The starting design was an antibody Fv, a paired VH and VL, posed against a bacterial type II toxin of the RelE/StbE family. Toxins of this family are mRNA interferases, which halt growth by cutting messenger RNA.

Target sequence: MREVIITSSFKKDYKRLKRSARYNMDELQKVVEQLSISILPLAQKYRDHSLTGNLNYCRECHIRPDWLFIYRLDENDLVLVRTGSHSDLSNLQNG

Starting design: VH: EVKLVESGGGLVKPGGSLKLSCAASGFTVSEYGMSWIRQTPEKRLEWVATITPDGIFTYYPDSVKGRFTISKDNARNTLYLQMSSLRSGDTALYYCTRAHRKKNAEDVWGQGTTVTVSS VL: DVLMTQTPLSLPVSLGDQASISCRSSQSFNDGFSNNLLEWYLQKPGQSPKLLIYKVSNRYSGVPDRFSGSGSGTDFTLKISRVEAEDLGVYYCFQRQLLPLTFGSGTKLEIK

In silico complex, binder last:
Amino acid sequence: MREVIITSSFKKDYKRLKRSARYNMDELQKVVEQLSISILPLAQKYRDHSLTGNLNYCRECHIRPDWLFIYRLDENDLVLVRTGSHSDLSNLQNG
Amino acid sequence: EVKLVESGGGLVKPGGSLKLSCAASGFTVSEYGMSWIRQTPEKRLEWVATITPDGIFTYYPDSVKGRFTISKDNARNTLYLQMSSLRSGDTALYYCTRAHRKKNAEDVWGQGTTVTVSS
Amino acid sequence: DVLMTQTPLSLPVSLGDQASISCRSSQSFNDGFSNNLLEWYLQKPGQSPKLLIYKVSNRYSGVPDRFSGSGSGTDFTLKISRVEAEDLGVYYCFQRQLLPLTFGSGTKLEIK
């Protein structure tokens, strides 16, 4: 099981989504569990893919169609970078 | 001095509940991954639960999932294990452990607290 | 579940002997990275387990260099080059690669 490293930005995102009551946080927990122990691709419904530019070395998947999860995966660590809607995360593409 | 002290063990009937506590000193519980590991009367070691440093994610084996809950209280610098629907197979010495930040290994262990589930 | 099988279950030795303890996993730890998350712990009588080795072969702080770990995939070994009285107790391997996290059954190192 990889070490799960939670960034300050992800922690803020997580608290915001949890407060909103629109998100079932168990769905995110399930994906984090799978990424902690598996090298197999996430299920196709998550539309997992690599990012480029400022988020090089990161991957993005869709917990739900408008619920993004950005992470970095290496041999030792699973780094949780950001999560939220397309609107919540839109500034990452401009920055 | 880094130290972990478990408490709250005791004798309980099958189907009962019990809450274990682990008081930490010499470090801040919110900065470390922490776990519960139990030792059965047969001296087998069994992993029971893990919680991430800031308490957001928890992990359990299927044998306890849905019955046990690991949590932290940062204000009291304390780790907890809430146990419910206890069975005779849960009889063990329960250790609280801290994971090393970079090595991930359990580098600090308490002395344990005994849980006995008597039918 | 990953079953960790330790052999032998009991290892009688004389002081100064070399000792070798095997740990075998029911599943390969190959995850596409060369990182095997396997640890060794020693539990002396009446004490809590103590970390000896992490990531197969790395000695934890304060562990004597007579302890060495090796292996990969499914087969792992702990060696003690010259057994001392303080080395007596039960040795456990532990894998944290796959959920659930699992311990070996233990190997008791004791005097002949």

Residues are numbered sequentially along each chain. Every structure and every binding outcome described here was computed, and none was measured in a laboratory.

In the starting model, CDR-H2 of VH lay across a largely greasy face of the toxin. VH Phe57 sat deepest in contacts, against Ile6, Phe10, Leu28, Gln29, Val32 and Leu80, which come from strands and helices. Around it, VH Thr52 met Val4, Asp54 and Ile56 met Ile6, and Tyr59 reached Met1, Glu33 and Ser36. VL covered the neighboring loops: Phe33 and Asn35 sat at Asp74 and Glu75, Lys55 hydrogen-bonded to Asn76, and Leu99 packed on Ile37. From here edits were tried in turn, each on the best design so far, called the parent sequence.

The first mutant combined VH P53I in CDR-H2 with VL G32Q in CDR-L1. Neither old residue had a steady contact with the toxin. Once the double mutant was considered, predicted binding increased relative to the parent sequence, so both edits were kept. VH Ile53 now packed on the toxin's Glu3, while VL Gln32 only grazed Leu73. The neighboring VL Asp31 also formed a salt bridge with Arg2, a natural pairing of opposite charges. The two edits can't be separated.

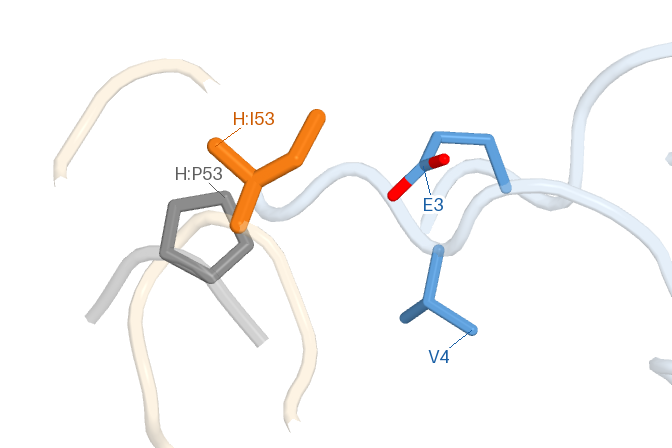
VH P53I beside the toxin's Glu3 and Val4, with the old side chain in gray, the new one in orange and the target in blue. Here and below, any dashes link polar atoms that lie close in one sampled model; the description keeps to bonds found in a majority of the models.

Next came VH N104W in CDR-H3 with VL L37Y in CDR-L1. VH Asn104 had lightly touched Arg2, Glu3 and Asn76, and VL Leu37 packed on Met1. With both edits introduced, the predicted affinity fell, and the parent sequence stayed. Yet Trp104 packed more fully on the same three residues, and Tyr37 hydrogen-bonded to Asn76 and to the backbone of Glu75. The contacts don't explain the loss.

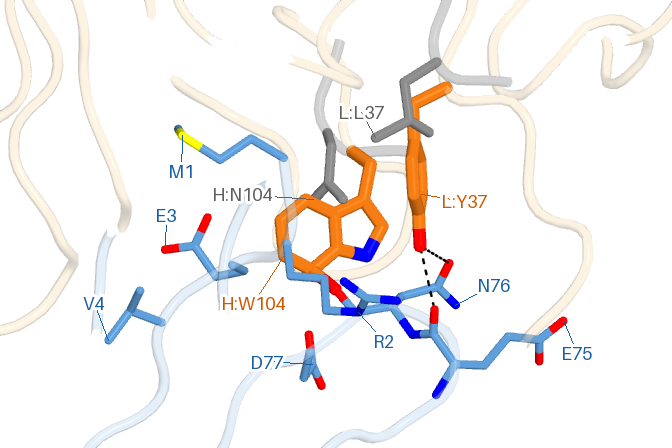
VH N104W and VL L37Y near the toxin's Met1, Arg2, Glu3, Glu75 and Asn76.

VH D54W changed a CDR-H2 residue that packed on Ile6. The mutant was expected to lose affinity for the target, and it was dropped. Trp54 still packed on Ile6 and added a hydrogen bond to its backbone, while VH Ile53 reached Ile5 and VH Phe57 reached Tyr14. A likely reason is size: the large indole may have crowded a spot that held a much smaller side chain.

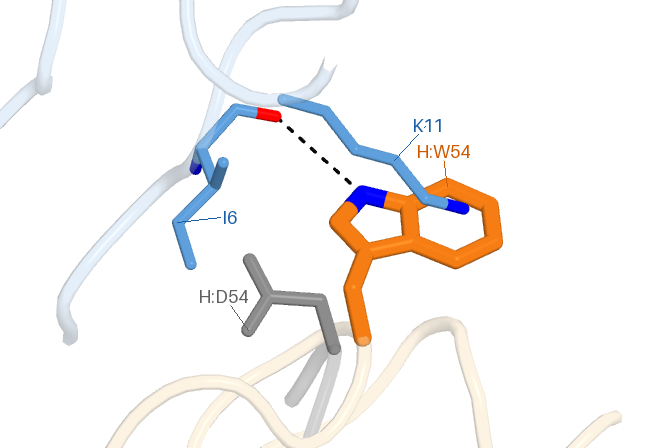
VH D54W at the toxin's Ile6, with Lys11 nearby.

VH F57L went to the center of CDR-H2, where Phe57 touched Ile6, Phe10, Leu28, Gln29, Val32 and Leu80. The modeled complex suggested that the edit, versus the parent sequence, loosened binding by a large margin, so Phe57 stayed. The mutant's placement was too uncertain for its contacts to be read. Leucine is greasy but smaller and not aromatic, so it probably filled the pocket poorly.

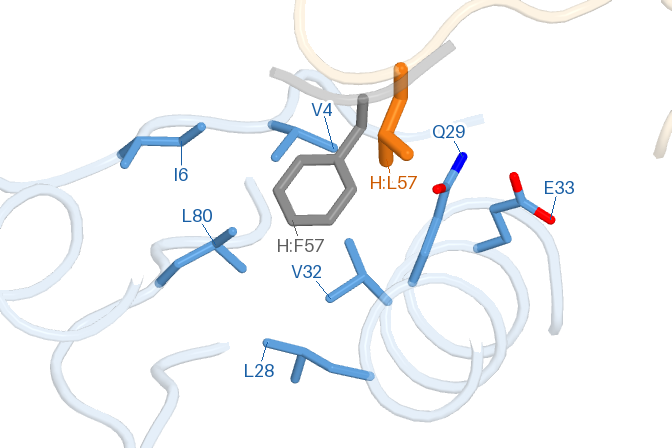
VH F57L among the toxin's Ile6, Leu28, Gln29, Val32 and Leu80.

The same VH F57L edit was then paired with VL L98Y in CDR-L3, where Leu98 had only brushed Ile37. Incorporating both was predicted to reduce affinity sharply, and neither was kept. Again the model gave no trustworthy placement. Since F57L alone had fared just as badly, the loss of the phenylalanine is probably enough to account for this; what L98Y did remains unknown.

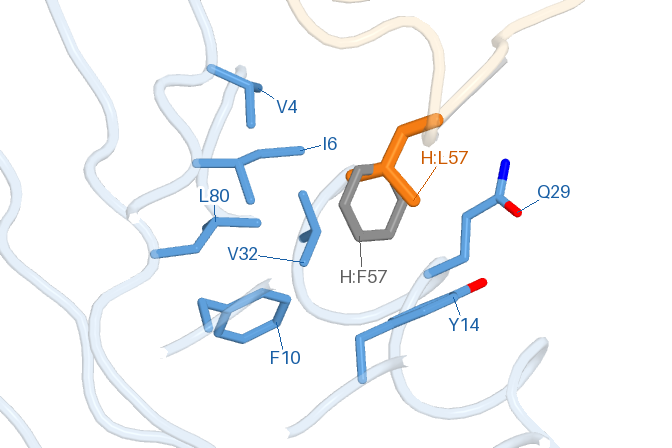
VH F57L, from the mutant that also carried VL L98Y, near the toxin's Phe10, Tyr14, Gln29, Val32 and Leu80.

Another pair in CDR-H2 was VH F57R with VH Y59V. Phe57 had its usual greasy neighbors, and Tyr59 packed on Met1 and Glu33. Once this mutant was considered, binding was predicted to decrease greatly relative to the parent sequence, which was retained. The pose was unreliable here too. A charged arginine is a poor match for a mostly nonpolar pocket, though the share owed to Y59V can't be told.

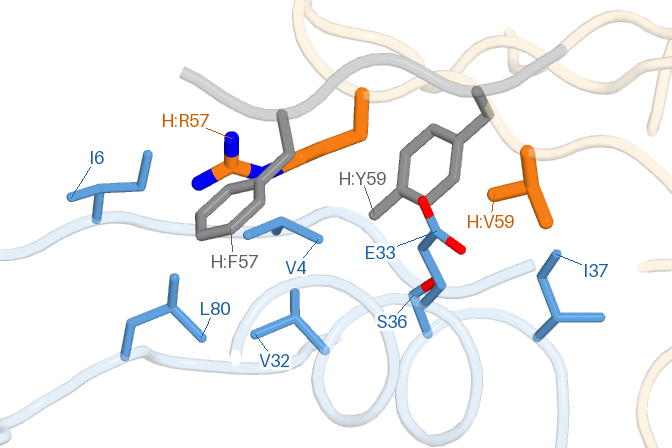
VH F57R and Y59V near the toxin's Ile6, Val32, Glu33, Ser36 and Leu80.

VH G33S in CDR-H1 came together with VH A99N in CDR-H3. Gly33 had only brushed Glu3, and Ala99 had no steady contact. With these edits introduced, the predicted affinity rose, and both joined the parent sequence. Ser33 now hydrogen-bonded to Glu3, Asn99 lightly touched the same residue, and VH Asn104 gained a hydrogen bond to the backbone of Met1. Small polar side chains plausibly suit the acidic Glu3, but the credit is shared.

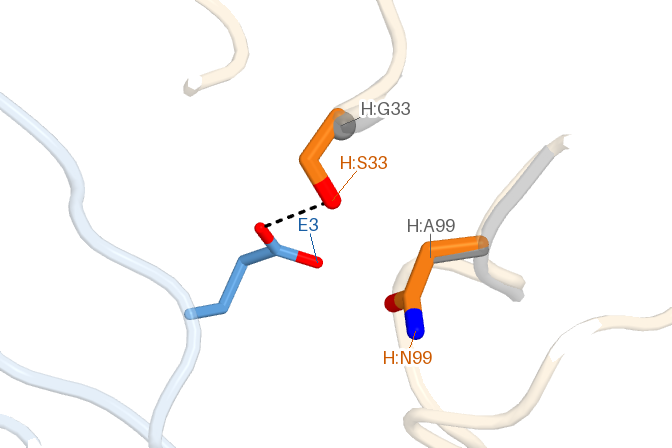
VH G33S and A99N facing the toxin's Glu3.

Two VL edits followed: D31L in CDR-L1 and L101M in CDR-L3. Asp31 held its salt bridge with Arg2 and packed on Ile39, while Leu101 packed on Met1. The double mutant was expected to lose a great deal of affinity, and it was set aside. No dependable pose emerged. Leucine cannot pair with the positive charge of Arg2, which may have mattered, but L101M was not tested separately.

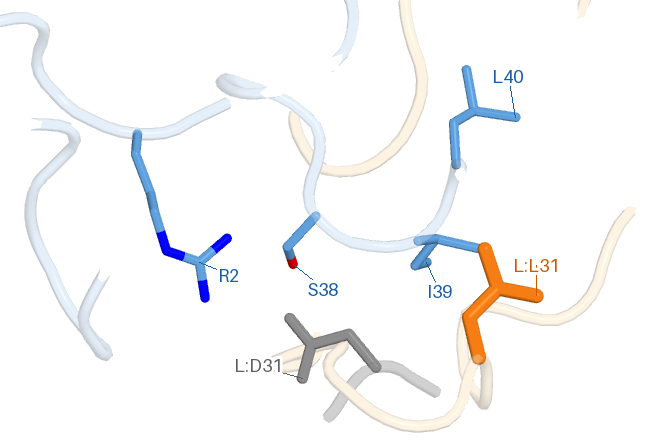
VL D31L, with the mutant laid onto the earlier design's pose, near the toxin's Arg2, Ser38, Ile39 and Leu40.

VL L37I was a gentle swap in CDR-L1, at a residue packed on Met1. The modeled complex suggested that it did not change binding versus the parent sequence, which was left as it was. Ile37 still packed on Met1, although VL Leu101 lost its own contact there. The two side chains are similar in size and greasiness, which probably explains the tie.

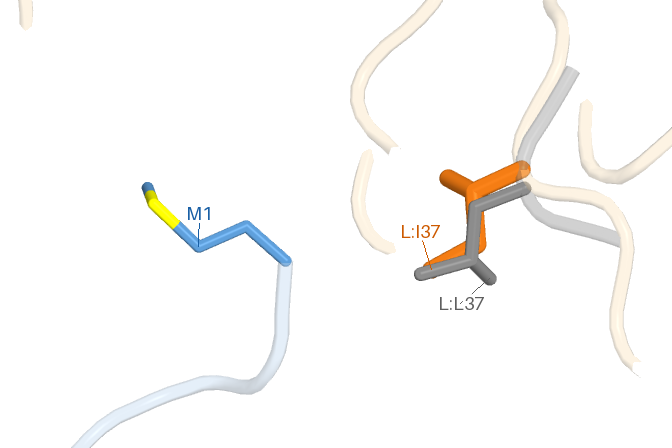
VL L37I against the toxin's Met1.

VL N35D altered a CDR-L1 residue that packed on Glu75 and hydrogen-bonded to its backbone. Incorporating it was predicted not to alter affinity, and Asn35 remained. Asp35 barely met Glu75, and the hydrogen bond was gone. Placing one acid near another would ordinarily look unfavorable, so the contacts don't explain why the prediction held level.

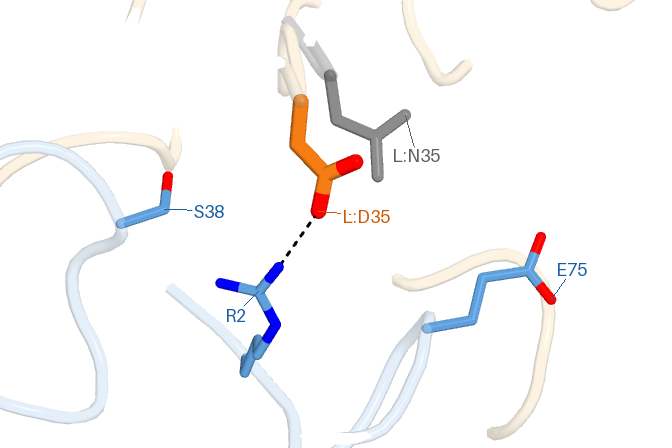
VL N35D near the toxin's Glu75, Arg2 and Ser38.

VH D54S returned to the CDR-H2 position that packed on Ile6. Once this mutant was considered, predicted binding increased relative to the parent sequence, and Ser54 was carried forward. It kept the contact with Ile6. Serine is small and uncharged, so it probably sat more easily beside a greasy isoleucine than the acid did, without the bulk of tryptophan.

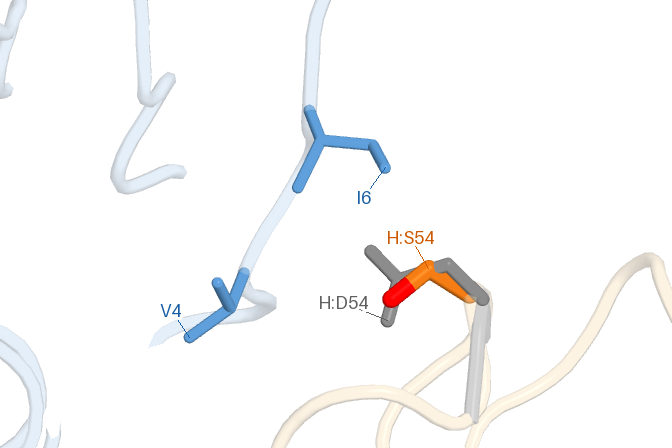
VH D54S beside the toxin's Ile6 and Val4.

VH Y59F in CDR-H2 was joined by VH E106M in CDR-H3. Tyr59 packed on Met1 and Glu33, and Glu106 had no steady contact. With both introduced, the predicted affinity rose, and both were kept. Phe59 held the same two neighbors, while Met106 still touched nothing steadily. Dropping the tyrosine's hydroxyl evidently left the packing intact, but the contacts don't show which edit helped.

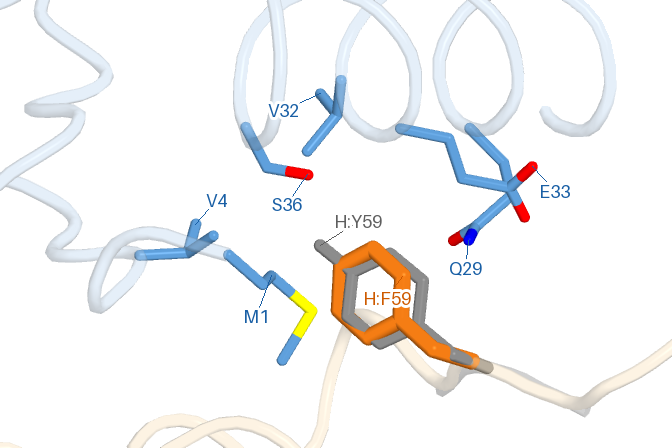
VH Y59F among the toxin's Met1, Gln29, Val32, Glu33 and Ser36.

VH N99K in CDR-H3 was combined with VL F33K in CDR-L1. Asn99 had no steady contact by now, whereas Phe33 packed on Arg2, Leu73, Asp74 and Glu75. The mutant was expected to keep the affinity of the parent sequence, which was not replaced. Lys99 made a salt bridge with Glu3, but Lys33 had no steady contact, and the VH Ser33–Glu3 and VL Asp31–Arg2 links vanished. Gains and losses may have offset each other.

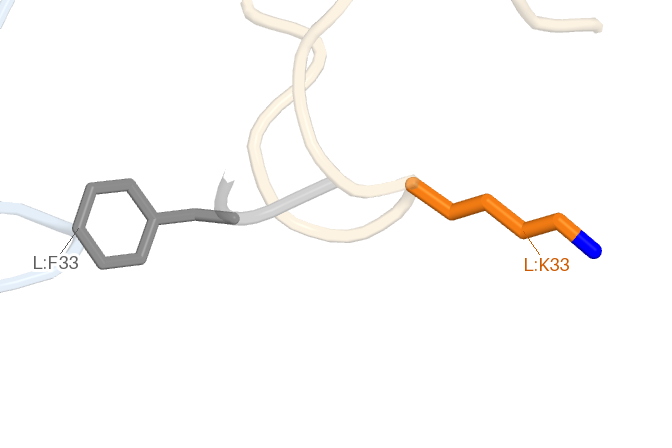
VL F33K, with the old binder laid onto the new pose and no target residue close enough to be drawn.

VH T52M in CDR-H2 was tried with another VH N104W. Thr52 packed on Val4, and Asn104 hydrogen-bonded to the backbone of Met1. The modeled complex suggested that the pair, versus the parent sequence, loosened binding, so neither was adopted. Met52 packed on Met1, Glu3 and Val4, and Trp104 on Met1 and Glu3. More contact did not bring better predicted binding; losing Asn104's hydrogen bond may have contributed.

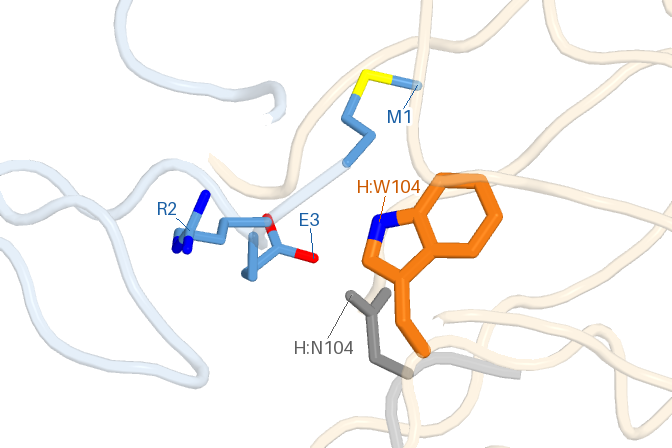
VH N104W at the toxin's Met1, Arg2 and Glu3.

VH F57M tested an unbranched side chain where Phe57 packed on Phe10, Leu28, Gln29, Val32 and Leu80. Incorporating it was predicted to reduce affinity, and Phe57 stayed once more. Met57 packed on Ile6, Gln29 and Val32 but gave up Phe10, Leu28 and Leu80. Methionine is greasy yet lacks an aromatic ring, which this pocket seems to favor.

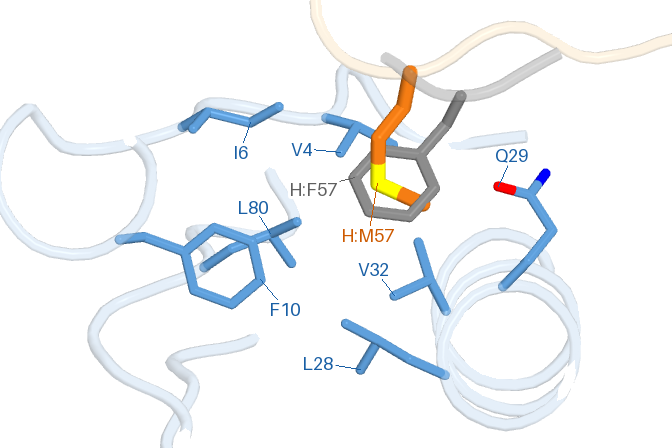
VH F57M in the pocket lined by the toxin's Ile6, Phe10, Leu28, Gln29, Val32 and Leu80.

VH S54I was paired with VL D31S. Ser54 packed on Ile6, and Asp31 held its salt bridge with Arg2. Once the double mutant was considered, binding was predicted to decrease greatly relative to the parent sequence, which stood. Ile54 packed on Ile6 and Lys11, but Ser31 had no steady contact. Serine carries no charge to pair with Arg2, a likely part of the loss, though S54I may share the blame.

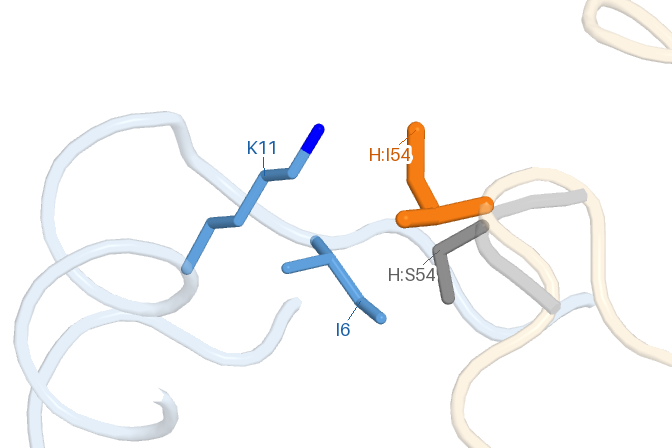
VH S54I near the toxin's Ile6 and Lys11.

VH I56L exchanged one CDR-H2 residue packed on Tyr14 for a close relative. With it introduced, the predicted affinity held steady, and Ile56 was retained. Leu56 still packed on Tyr14, and VH Phe57 touched that tyrosine as well. The near-equal size and greasiness of the two side chains probably account for the result.

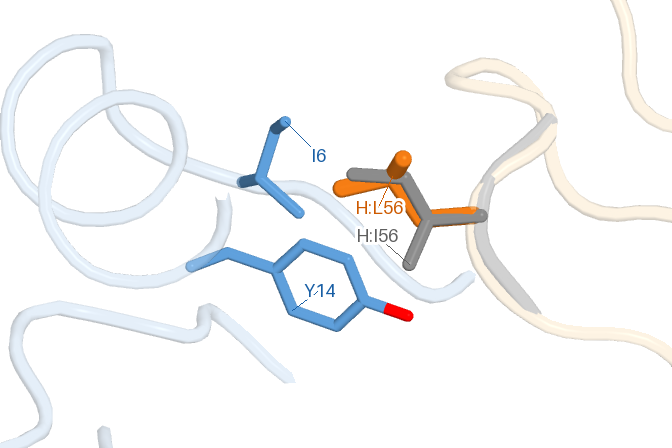
VH I56L beside the toxin's Tyr14 and Ile6.

The best design overall was therefore the parent sequence as it stood after Y59F and E106M. It carried VH G33S, P53I, D54S, Y59F, A99N and E106M, plus VL G32Q, and its predicted binding was far better than the starting design's.

Final design: VH: EVKLVESGGGLVKPGGSLKLSCAASGFTVSEYSMSWIRQTPEKRLEWVATITISGIFTFYPDSVKGRFTISKDNARNTLYLQMSSLRSGDTALYYCTRNHRKKNAMDVWGQGTTVTVSS VL: DVLMTQTPLSLPVSLGDQASISCRSSQSFNDQFSNNLLEWYLQKPGQSPKLLIYKVSNRYSGVPDRFSGSGSGTDFTLKISRVEAEDLGVYYCFQRQLLPLTFGSGTKLEIK

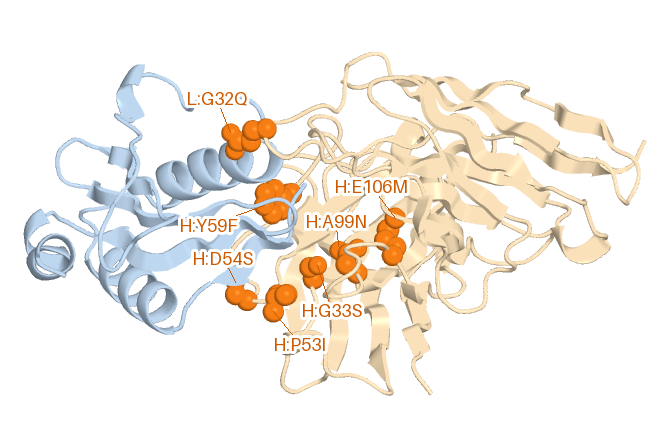
The whole final complex, with the target in pale blue, the binder in pale orange and the side chains that differ from the start as orange spheres.

What the predictions favor on this toxin is, first, a phenylalanine at VH 57, set among Phe10, Leu28, Gln29, Val32 and Leu80. Leucine and methionine each did worse there on their own, and arginine failed in company. Beside it, VH 54 favors a small, uncharged residue against Ile6: serine beat aspartate, tryptophan lost, and isoleucine lost alongside another edit. VH 56 accepts either isoleucine or leucine near Tyr14, and VH 59 works as phenylalanine against Met1 and Glu33.

At the toxin's first residues, polar and charged partners look useful. VH Ser33 can hydrogen-bond to Glu3, and VL Asp31 can pair with Arg2; both mutants that removed that acid fell far, though each carried a second edit. VH Asn104 is best left alone, since tryptophan lost twice, each time in company. VL 35 and 37 tolerated close substitutes. The main things to avoid are shrinking, charging or de-aromatizing VH 57, putting bulk at VH 54, and assuming that more contacts mean stronger predicted binding.